# Side-chain replacements in a minibinder against an Asgard NIPSNAP domain

The target is a NIPSNAP domain-containing protein from the Asgard group.

Target sequence: MIYKLYKMKYKTADAVHENSYKEFDEIYKKYDVKMVGGGYNAEDHKVIYFMSVYNDEDHYKETVKKLKSDPSYVELTKKLEVDREDIKVKTLEGFDI

Starting minibinder sequence: MEYEIKAKGVEFRLDSSISFESMAQQLLKIAKESGKFTLKEIATLLGYLWEAYEKKRPLKYED

Here is the predicted structure of the unmutated complex.
Amino acid sequence: MIYKLYKMKYKTADAVHENSYKEFDEIYKKYDVKMVGGGYNAEDHKVIYFMSVYNDEDHYKETVKKLKSDPSYVELTKKLEVDREDIKVKTLEGFDI
Amino acid sequence: MEYEIKAKGVEFRLDSSISFESMAQQLLKIAKESGKFTLKEIATLLGYLWEAYEKKRPLKYED
């Protein structure tokens, strides 16, 4: 099991609303991805952290390809991608039970 | 560099001499084994750790 930890910076503070988070979660569930969520950096609400959980790296790579073709995902991310200044991703390996 | 997190009575003391990924995995393991944290809360703590690591600043967080 792997975790993808995201750090995203936007031009607009509070760019990702609670409703968008719920919509992301619904889309990720279609691909058996658990979206963990996260929060804003307390000192800078332009910076957002998220974590998502994948079975393995192949599951991640295949999901990314599917998301790029998912009309709901594309529409949901459209404004956010225009406003995004930076995105960084780190991979963590989890202990499987 | 010292990374100290105290939350819900759990103490995370993380060693800056290892990679960020290794420290993050230690945080994740401790938090999950404690049974006191949601995954959202873990992601928030990882965000604080990541910010401190990138800015090369110590972290001393207490809830």

Every structure and outcome described here is a computed prediction, and none rests on a binding measurement.

## The two helices and the target's strands

The first mutant combines L28->F in helix 1 of the binder with E51->Y in helix 2. It is a poorer predicted binder than the starting design, which remains the baseline, meaning the best design so far. In the baseline, L28 rests against the target's Y3, while E51 forms a salt bridge with the target's K7 and a hydrogen bond with its Y49. The mutant cannot be placed reliably on the target, so its contacts are unknown. Either the added aromatic bulk or the lost charge pair could be responsible.

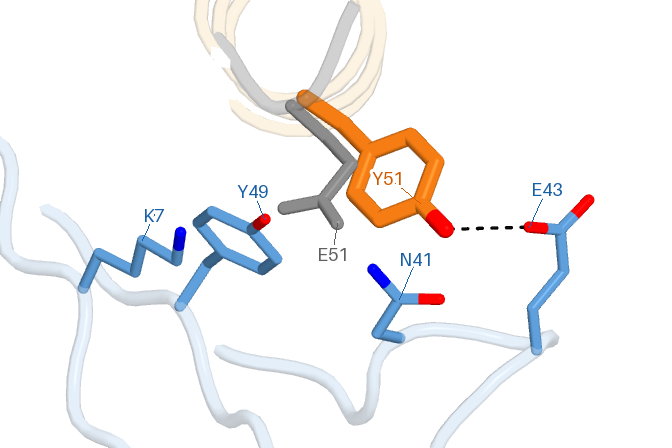
The binder's E51->Y replacement beside target K7, N41, E43 and Y49, with the old side chain in gray, the new one in orange and target residues in blue. Here and below, any dashes link polar atoms that lie close in one sampled model; a bond that most other predictions lack is treated as absent in the text.

Pairing I42->Y with E51->M, both in helix 2, gives a poorer predicted binder. The binder's I42 has no consistent partner on the target, and methionine at 51 cannot supply the charge that glutamate offers to the target's K7. The modelled complex is again too uncertain to interpret. Both mutants lacking E51 fare worse, which suggests that the acid is useful, although each carries a second replacement.

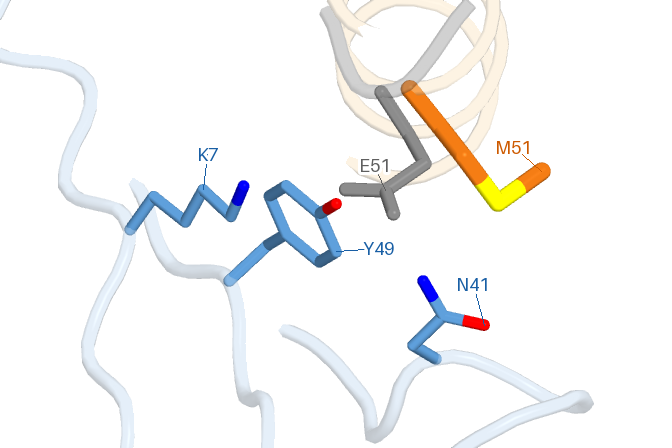
E51->M in the binder, shown with target K7, N41 and Y49.

With E21->M in helix 1 and W50->K in helix 2, the design becomes a far poorer predicted binder. In the baseline, E21 forms a salt bridge with the target's K90 and touches its L92. W50 spreads across the target's strands, meeting L5, Y6, K7, Y49, K88, V89 and K90. No dependable binding arrangement emerges for the mutant. Lysine would exchange a broad ring for a positive charge among several target lysines, a plausible penalty that cannot be separated here from the loss of E21.

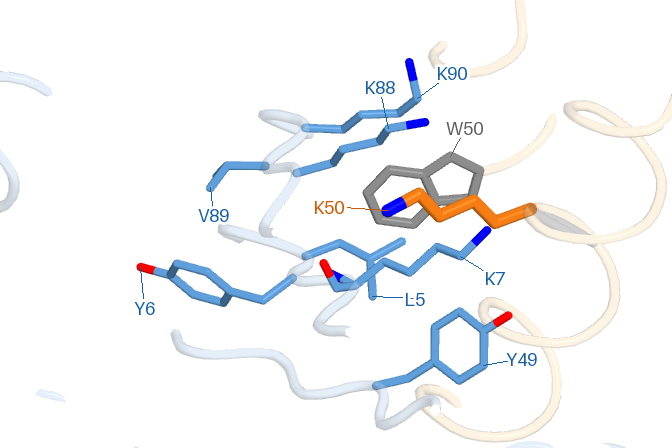
The binder's W50->K replacement, with the mutant superimposed on the baseline pose, among target L5, Y6, K7, Y49, K88, V89 and K90.

The single replacement A24->V in helix 1 yields a poorer predicted binder. The methyl group of the binder's A24 lies against the target's L92, and with valine the position of the binder becomes uncertain. Since both residues are nonpolar, shape is the likelier cause. A branched side chain may not fit where the helix passes close to the strand, and valine is also less favorable in a helix.

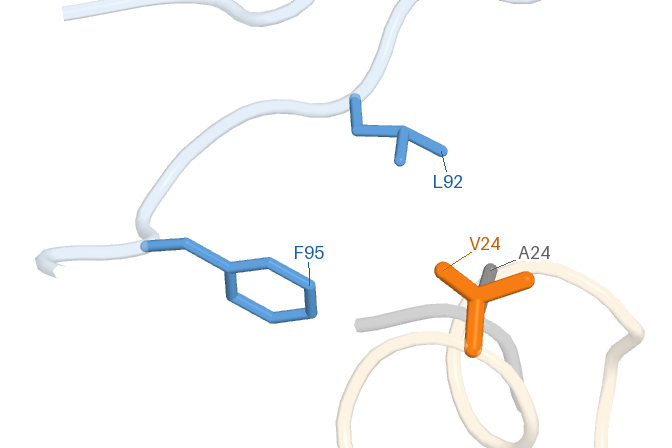
A24->V in the binder, near target L92 and F95.

On its own, W50->E in helix 2 makes a far poorer predicted binder. An acid might seem suited to the target's K7, K88 and K90, yet the mutant has no well-defined placement. Glutamate cannot reproduce the flat surface that tryptophan presents to the target's L5, Y49 and the hydrocarbon stems of those lysines. The similar result with lysine at 50 suggests that this site needs a large ring more than a charge of either sign.

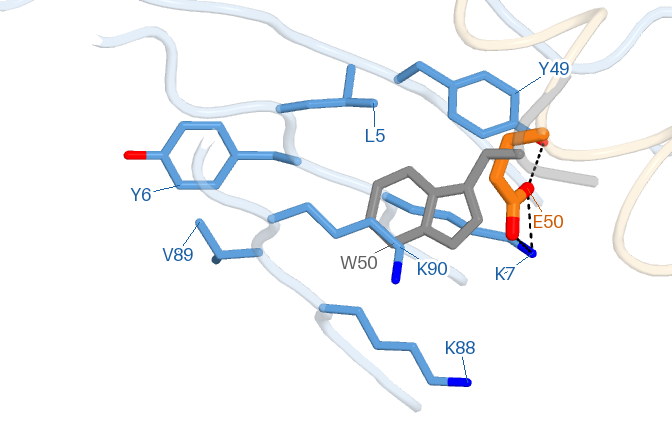
W50->E in the binder, surrounded by target L5, Y6, K7, Y49, K88, V89 and K90.

The mutant F20->Y, in helix 1, is about as good a predicted binder as the baseline and is not retained. Tyrosine lies against the target's L5 and K90 just as phenylalanine does, while the binder's Q25 loses touch with the target's L92. The shared ring appears to do the work, and the added hydroxyl finds no hydrogen-bonding partner on the target.

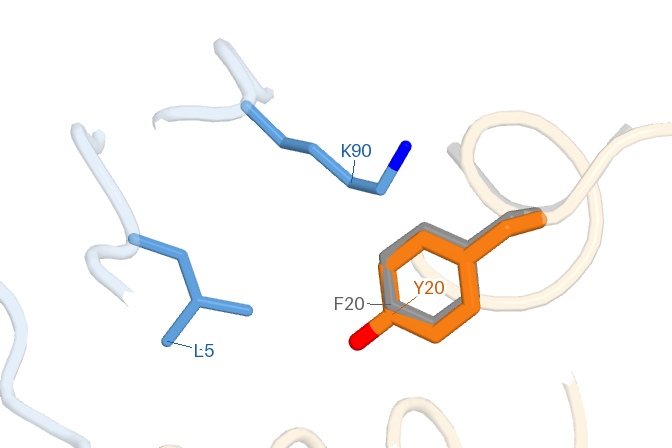
The binder's F20->Y replacement next to target L5 and K90.

A far poorer predicted binder results from L46->K in helix 2. The binder's leucine makes a hydrophobic contact with the target's L5, whereas the lysine mutant cannot be positioned with any certainty. Placing a charge against this nonpolar surface probably costs it the surrounding water without providing a compensating partner.

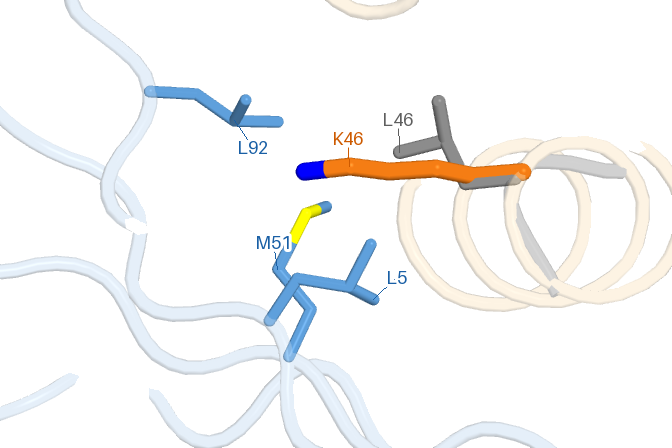
L46->K in the binder, with the mutant overlaid on the baseline pose, beside target L5, M51 and L92.

## Along helix 2

With G47->A, the mutant is a better predicted binder and becomes the baseline. Glycine only grazes the target's Y49, but the methyl group of alanine sits against it. The binder's E51, one turn along the helix, now also rests against that tyrosine. The gain probably comes from filling a small gap, perhaps helped by alanine's greater preference for helices.

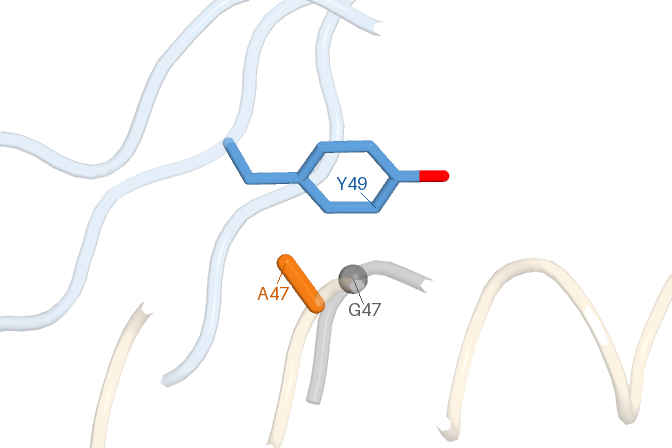
G47->A in the binder, facing target Y49.

Introducing L39->K produces a poorer predicted binder. The binder's leucine contacts the target's K34 and V36. Lysine keeps V36, gives up K34 and reaches the target's I97, hydrogen bonding to its backbone. Elsewhere, the binder's K32 gains contacts with the target's F95 and D96 backbone, and its I42 meets I97, but its E51 no longer rests against Y49. The contacts alone do not explain the decline, though a charge may be costly among these largely nonpolar neighbors. Leucine is kept.

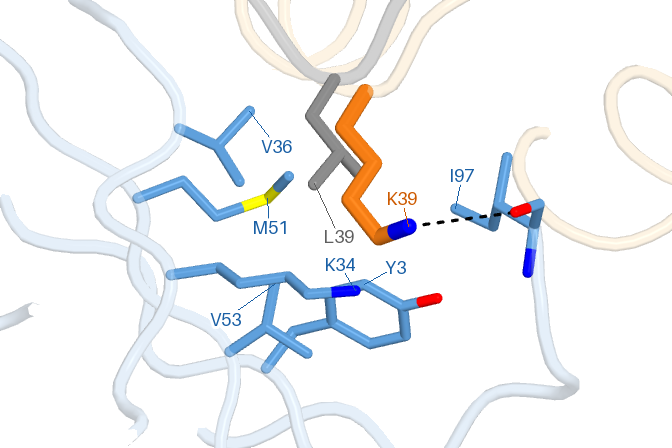
The binder's L39->K replacement with target Y3, K34, V36, M51, V53 and I97.

The replacement E54->S leaves the design an essentially unchanged predicted binder, and the baseline keeps its glutamate. The binder's E54 forms salt bridges with the target's K7 and K88, whereas serine offers only a hydrogen bond to K7. The close fit of the binder's E51 against the target's Y49 is also lost. These charge pairs evidently add little, possibly because water competes well for them.

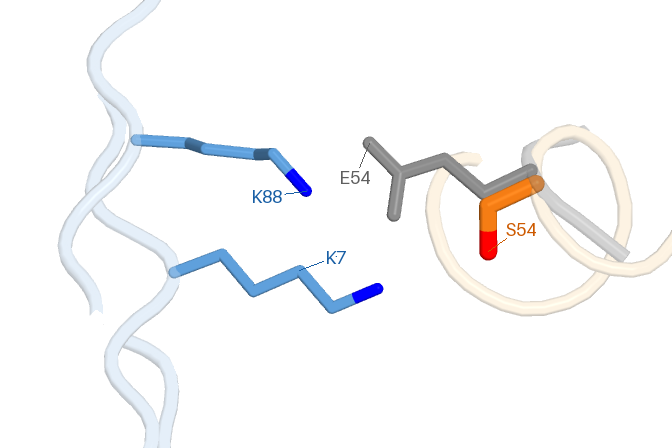
E54->S in the binder, alongside target K7 and K88.

## The target's C-terminal segment and central sheet

The mutant carrying A24->G in helix 1 is a better predicted binder, and it takes over as the baseline. Alanine presses against the target's L92, which glycine scarcely reaches. New contacts appear on helix 2 instead, between the binder's L39 and the target's M51 and between the binder's I42 and the target's I97. Glycine thus ranks above alanine, and alanine above valine. This order suggests that removing bulk at 24 lets the whole binder settle more closely, outweighing glycine's usual cost to a helix.

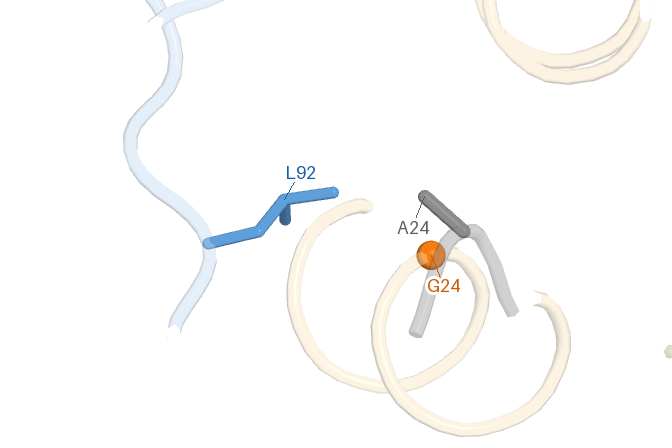
The binder's A24->G replacement opposite target L92.

Together, K32->L in helix 1 and A43->I in helix 2 give a better predicted binder, and both enter the baseline. The binder's K32 touches the target's F95 and hydrogen bonds to the backbone of its D96. Leucine trades that bond for nonpolar contact with both F95 and I97. At 43, alanine meets only the target's M51, while isoleucine also covers L5, G37, G38, Y49 and F50. The two target glycines lack side chains and plausibly leave a hollow for it to fill.

The surroundings adjust as well. The binder's E21 and Q25 settle against the target's K90 and E93, respectively. The recently gained contacts of the binder's L39 and I42 disappear, and its W50 leaves the target's V89. Better hydrophobic coverage is a reasonable explanation for the gain, but neither replacement can be credited alone.

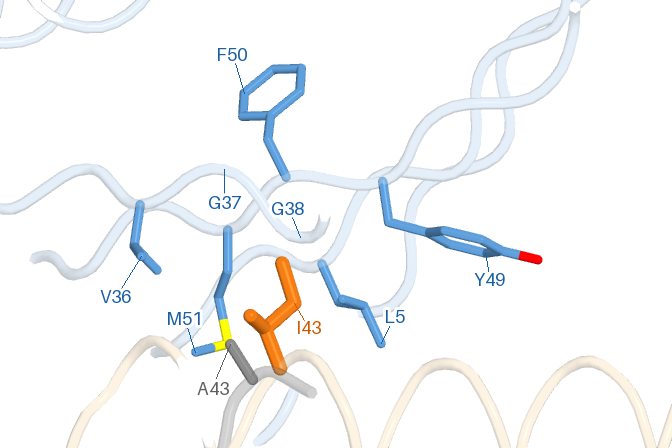
A43->I in the binder, with target L5, V36, G37, G38, Y49, F50 and M51.

After I30->E in helix 1, the mutant is neither a better nor a poorer predicted binder to any clear degree, so isoleucine stays. Neither side chain engages the target consistently, which probably explains why so large a chemical change is tolerated. The binder's E21, K40 and I43 lose close contact with the target's K90, V36 and L5, respectively, without evident consequence.

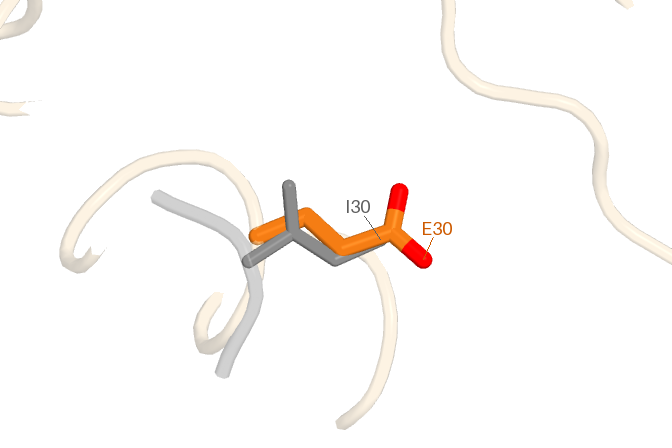
I30->E in the binder, with no target residue near enough to be shown.

The combination of Q25->S in helix 1 and L45->F in helix 2 is a better predicted binder and is carried forward. Glutamine at 25 lies against the target's L92 and E93. Serine gives up L92 but stays against E93 and hydrogen bonds to its backbone. Nearby, the binder's L28 gains the target's G94, and its K29 meets E93 and forms a salt bridge with it. A shorter side chain may let helix 1 approach this strand more closely. Position 45 makes no lasting target contact with either residue, but phenylalanine could act within the binder, so the credit remains shared.

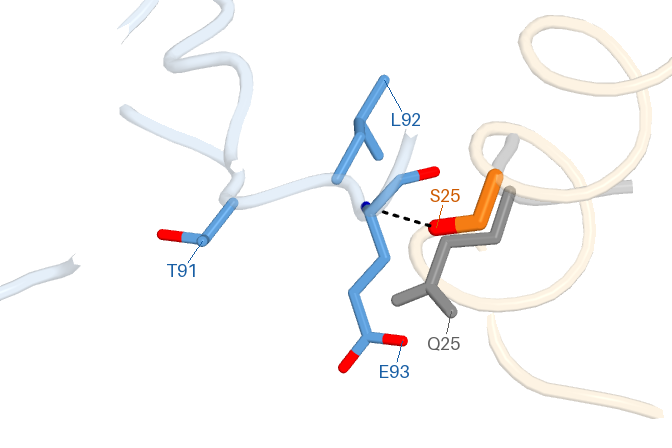
The binder's Q25->S replacement beside target T91, L92 and E93.

Making S25->I in helix 1 along with R57->Y in a binder loop leads to a far poorer predicted binder. Isoleucine touches the target's L92 and E93 but lacks serine's hydrogen bond to the backbone. The binder's E21 and L28 shift toward the target's L92 at the expense of close contact with K90 and G94, respectively. Its K29 no longer rests against E93, although its W50 regains the target's V89. At 57, arginine only brushes the target's E43, and tyrosine finds no stable partner. The changes along helix 1 fit a preference for a small residue at 25, but a contribution from the loop replacement cannot be excluded.

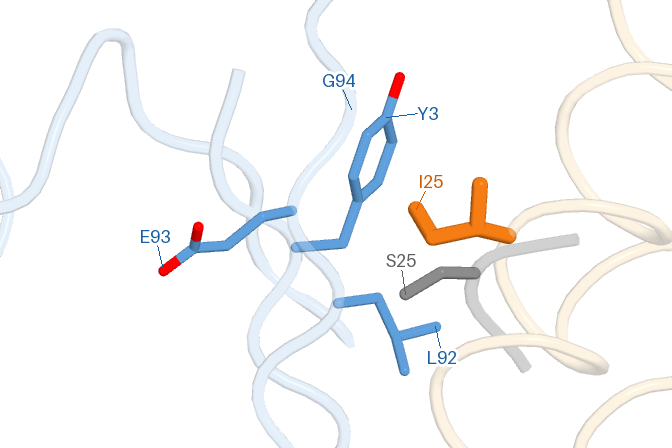
S25->I in the binder, near target Y3, L92, E93 and G94.

## The loop at target E43 and the face of helix 1

The replacement K55->R in helix 2 gives a predicted binder comparable to the baseline and is not adopted. Both side chains form a salt bridge with E43 in a target loop. A positive charge on a long, flexible side chain seems sufficient, with no evident advantage from arginine's broader tip.

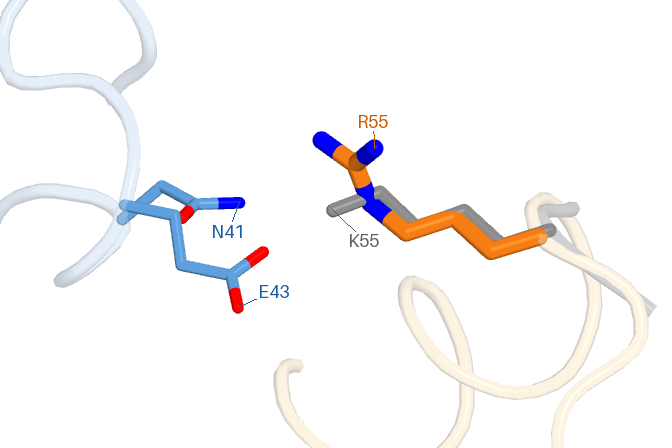
K55->R in the binder, shown with target N41 and E43.

The mutant with E21->F and L28->N, both in helix 1, is a far poorer predicted binder. In the baseline, E21 lies along the target's K90 and pairs with its charge, while L28 covers the target's Y3 and G94. No trustworthy complex is obtained for the mutant. It removes a salt bridge and also puts a polar amide at a hydrophobic contact, and either could account for the loss.

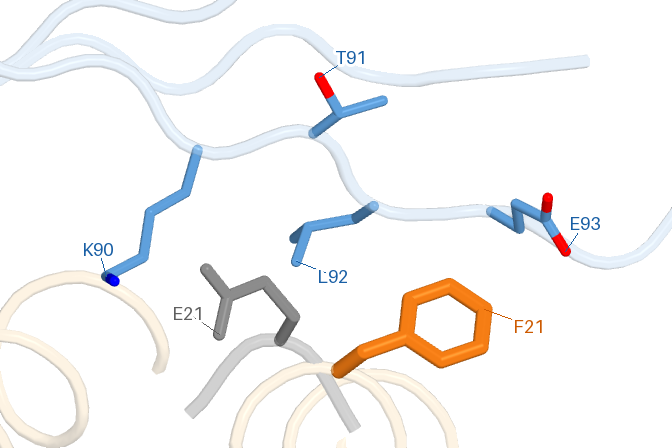
The binder's E21->F replacement with target K90, T91, L92 and E93.

## The interface as a whole

The best design is the baseline reached with Q25->S and L45->F, which also carries G47->A, A24->G, K32->L and A43->I. It is a far better predicted binder than the starting design, and its interface is modelled with confidence.

Final minibinder sequence: MEYEIKAKGVEFRLDSSISFESMGSQLLKIALESGKFTLKEIITFLAYLWEAYEKKRPLKYED

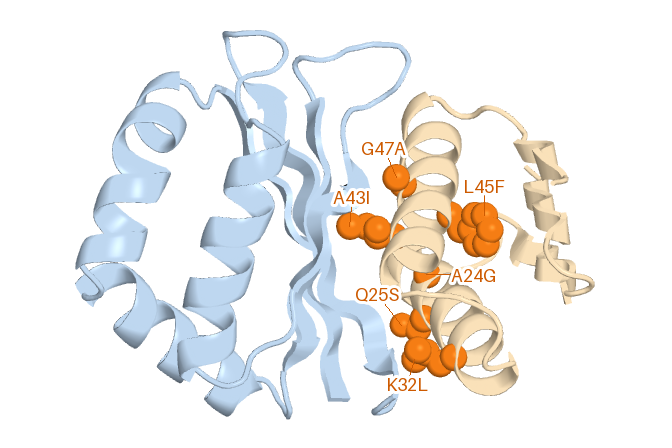
The whole final complex, with the target in pale blue, the binder in pale orange and the side chains that differ from the start as orange spheres.

The predictions favor a hydrophobic face on helix 2 laid across the target's strands. The clearest needs are a broad aromatic residue at binder position 50, over the target's L5, K7, K88 and K90, and a nonpolar one at 46, against L5, M51 and L92. Alanine at 47 suits the target's Y49, and leucine is preferred to lysine at 39, beside V36. Isoleucine at 43, over the target's G37 and G38, and leucine at 32, against F95 and I97, are supported as a pair.

On helix 1, the predictions favor small residues facing the target's L92 and E93: glycine at 24 and, less certainly, serine at 25. Either phenylalanine or tyrosine serves at 20. Leucine at 28 and the glutamates at 21 and 51, which pair with the target's K90 and K7, seem worth keeping, although none is tested alone. Positions 30, 54 and 55 tolerate the replacements tried. What the predictions disfavor is charge at binder positions 39, 46 and 50, and bulk at 24 and probably 25, where the helix appears to need a close approach to the target.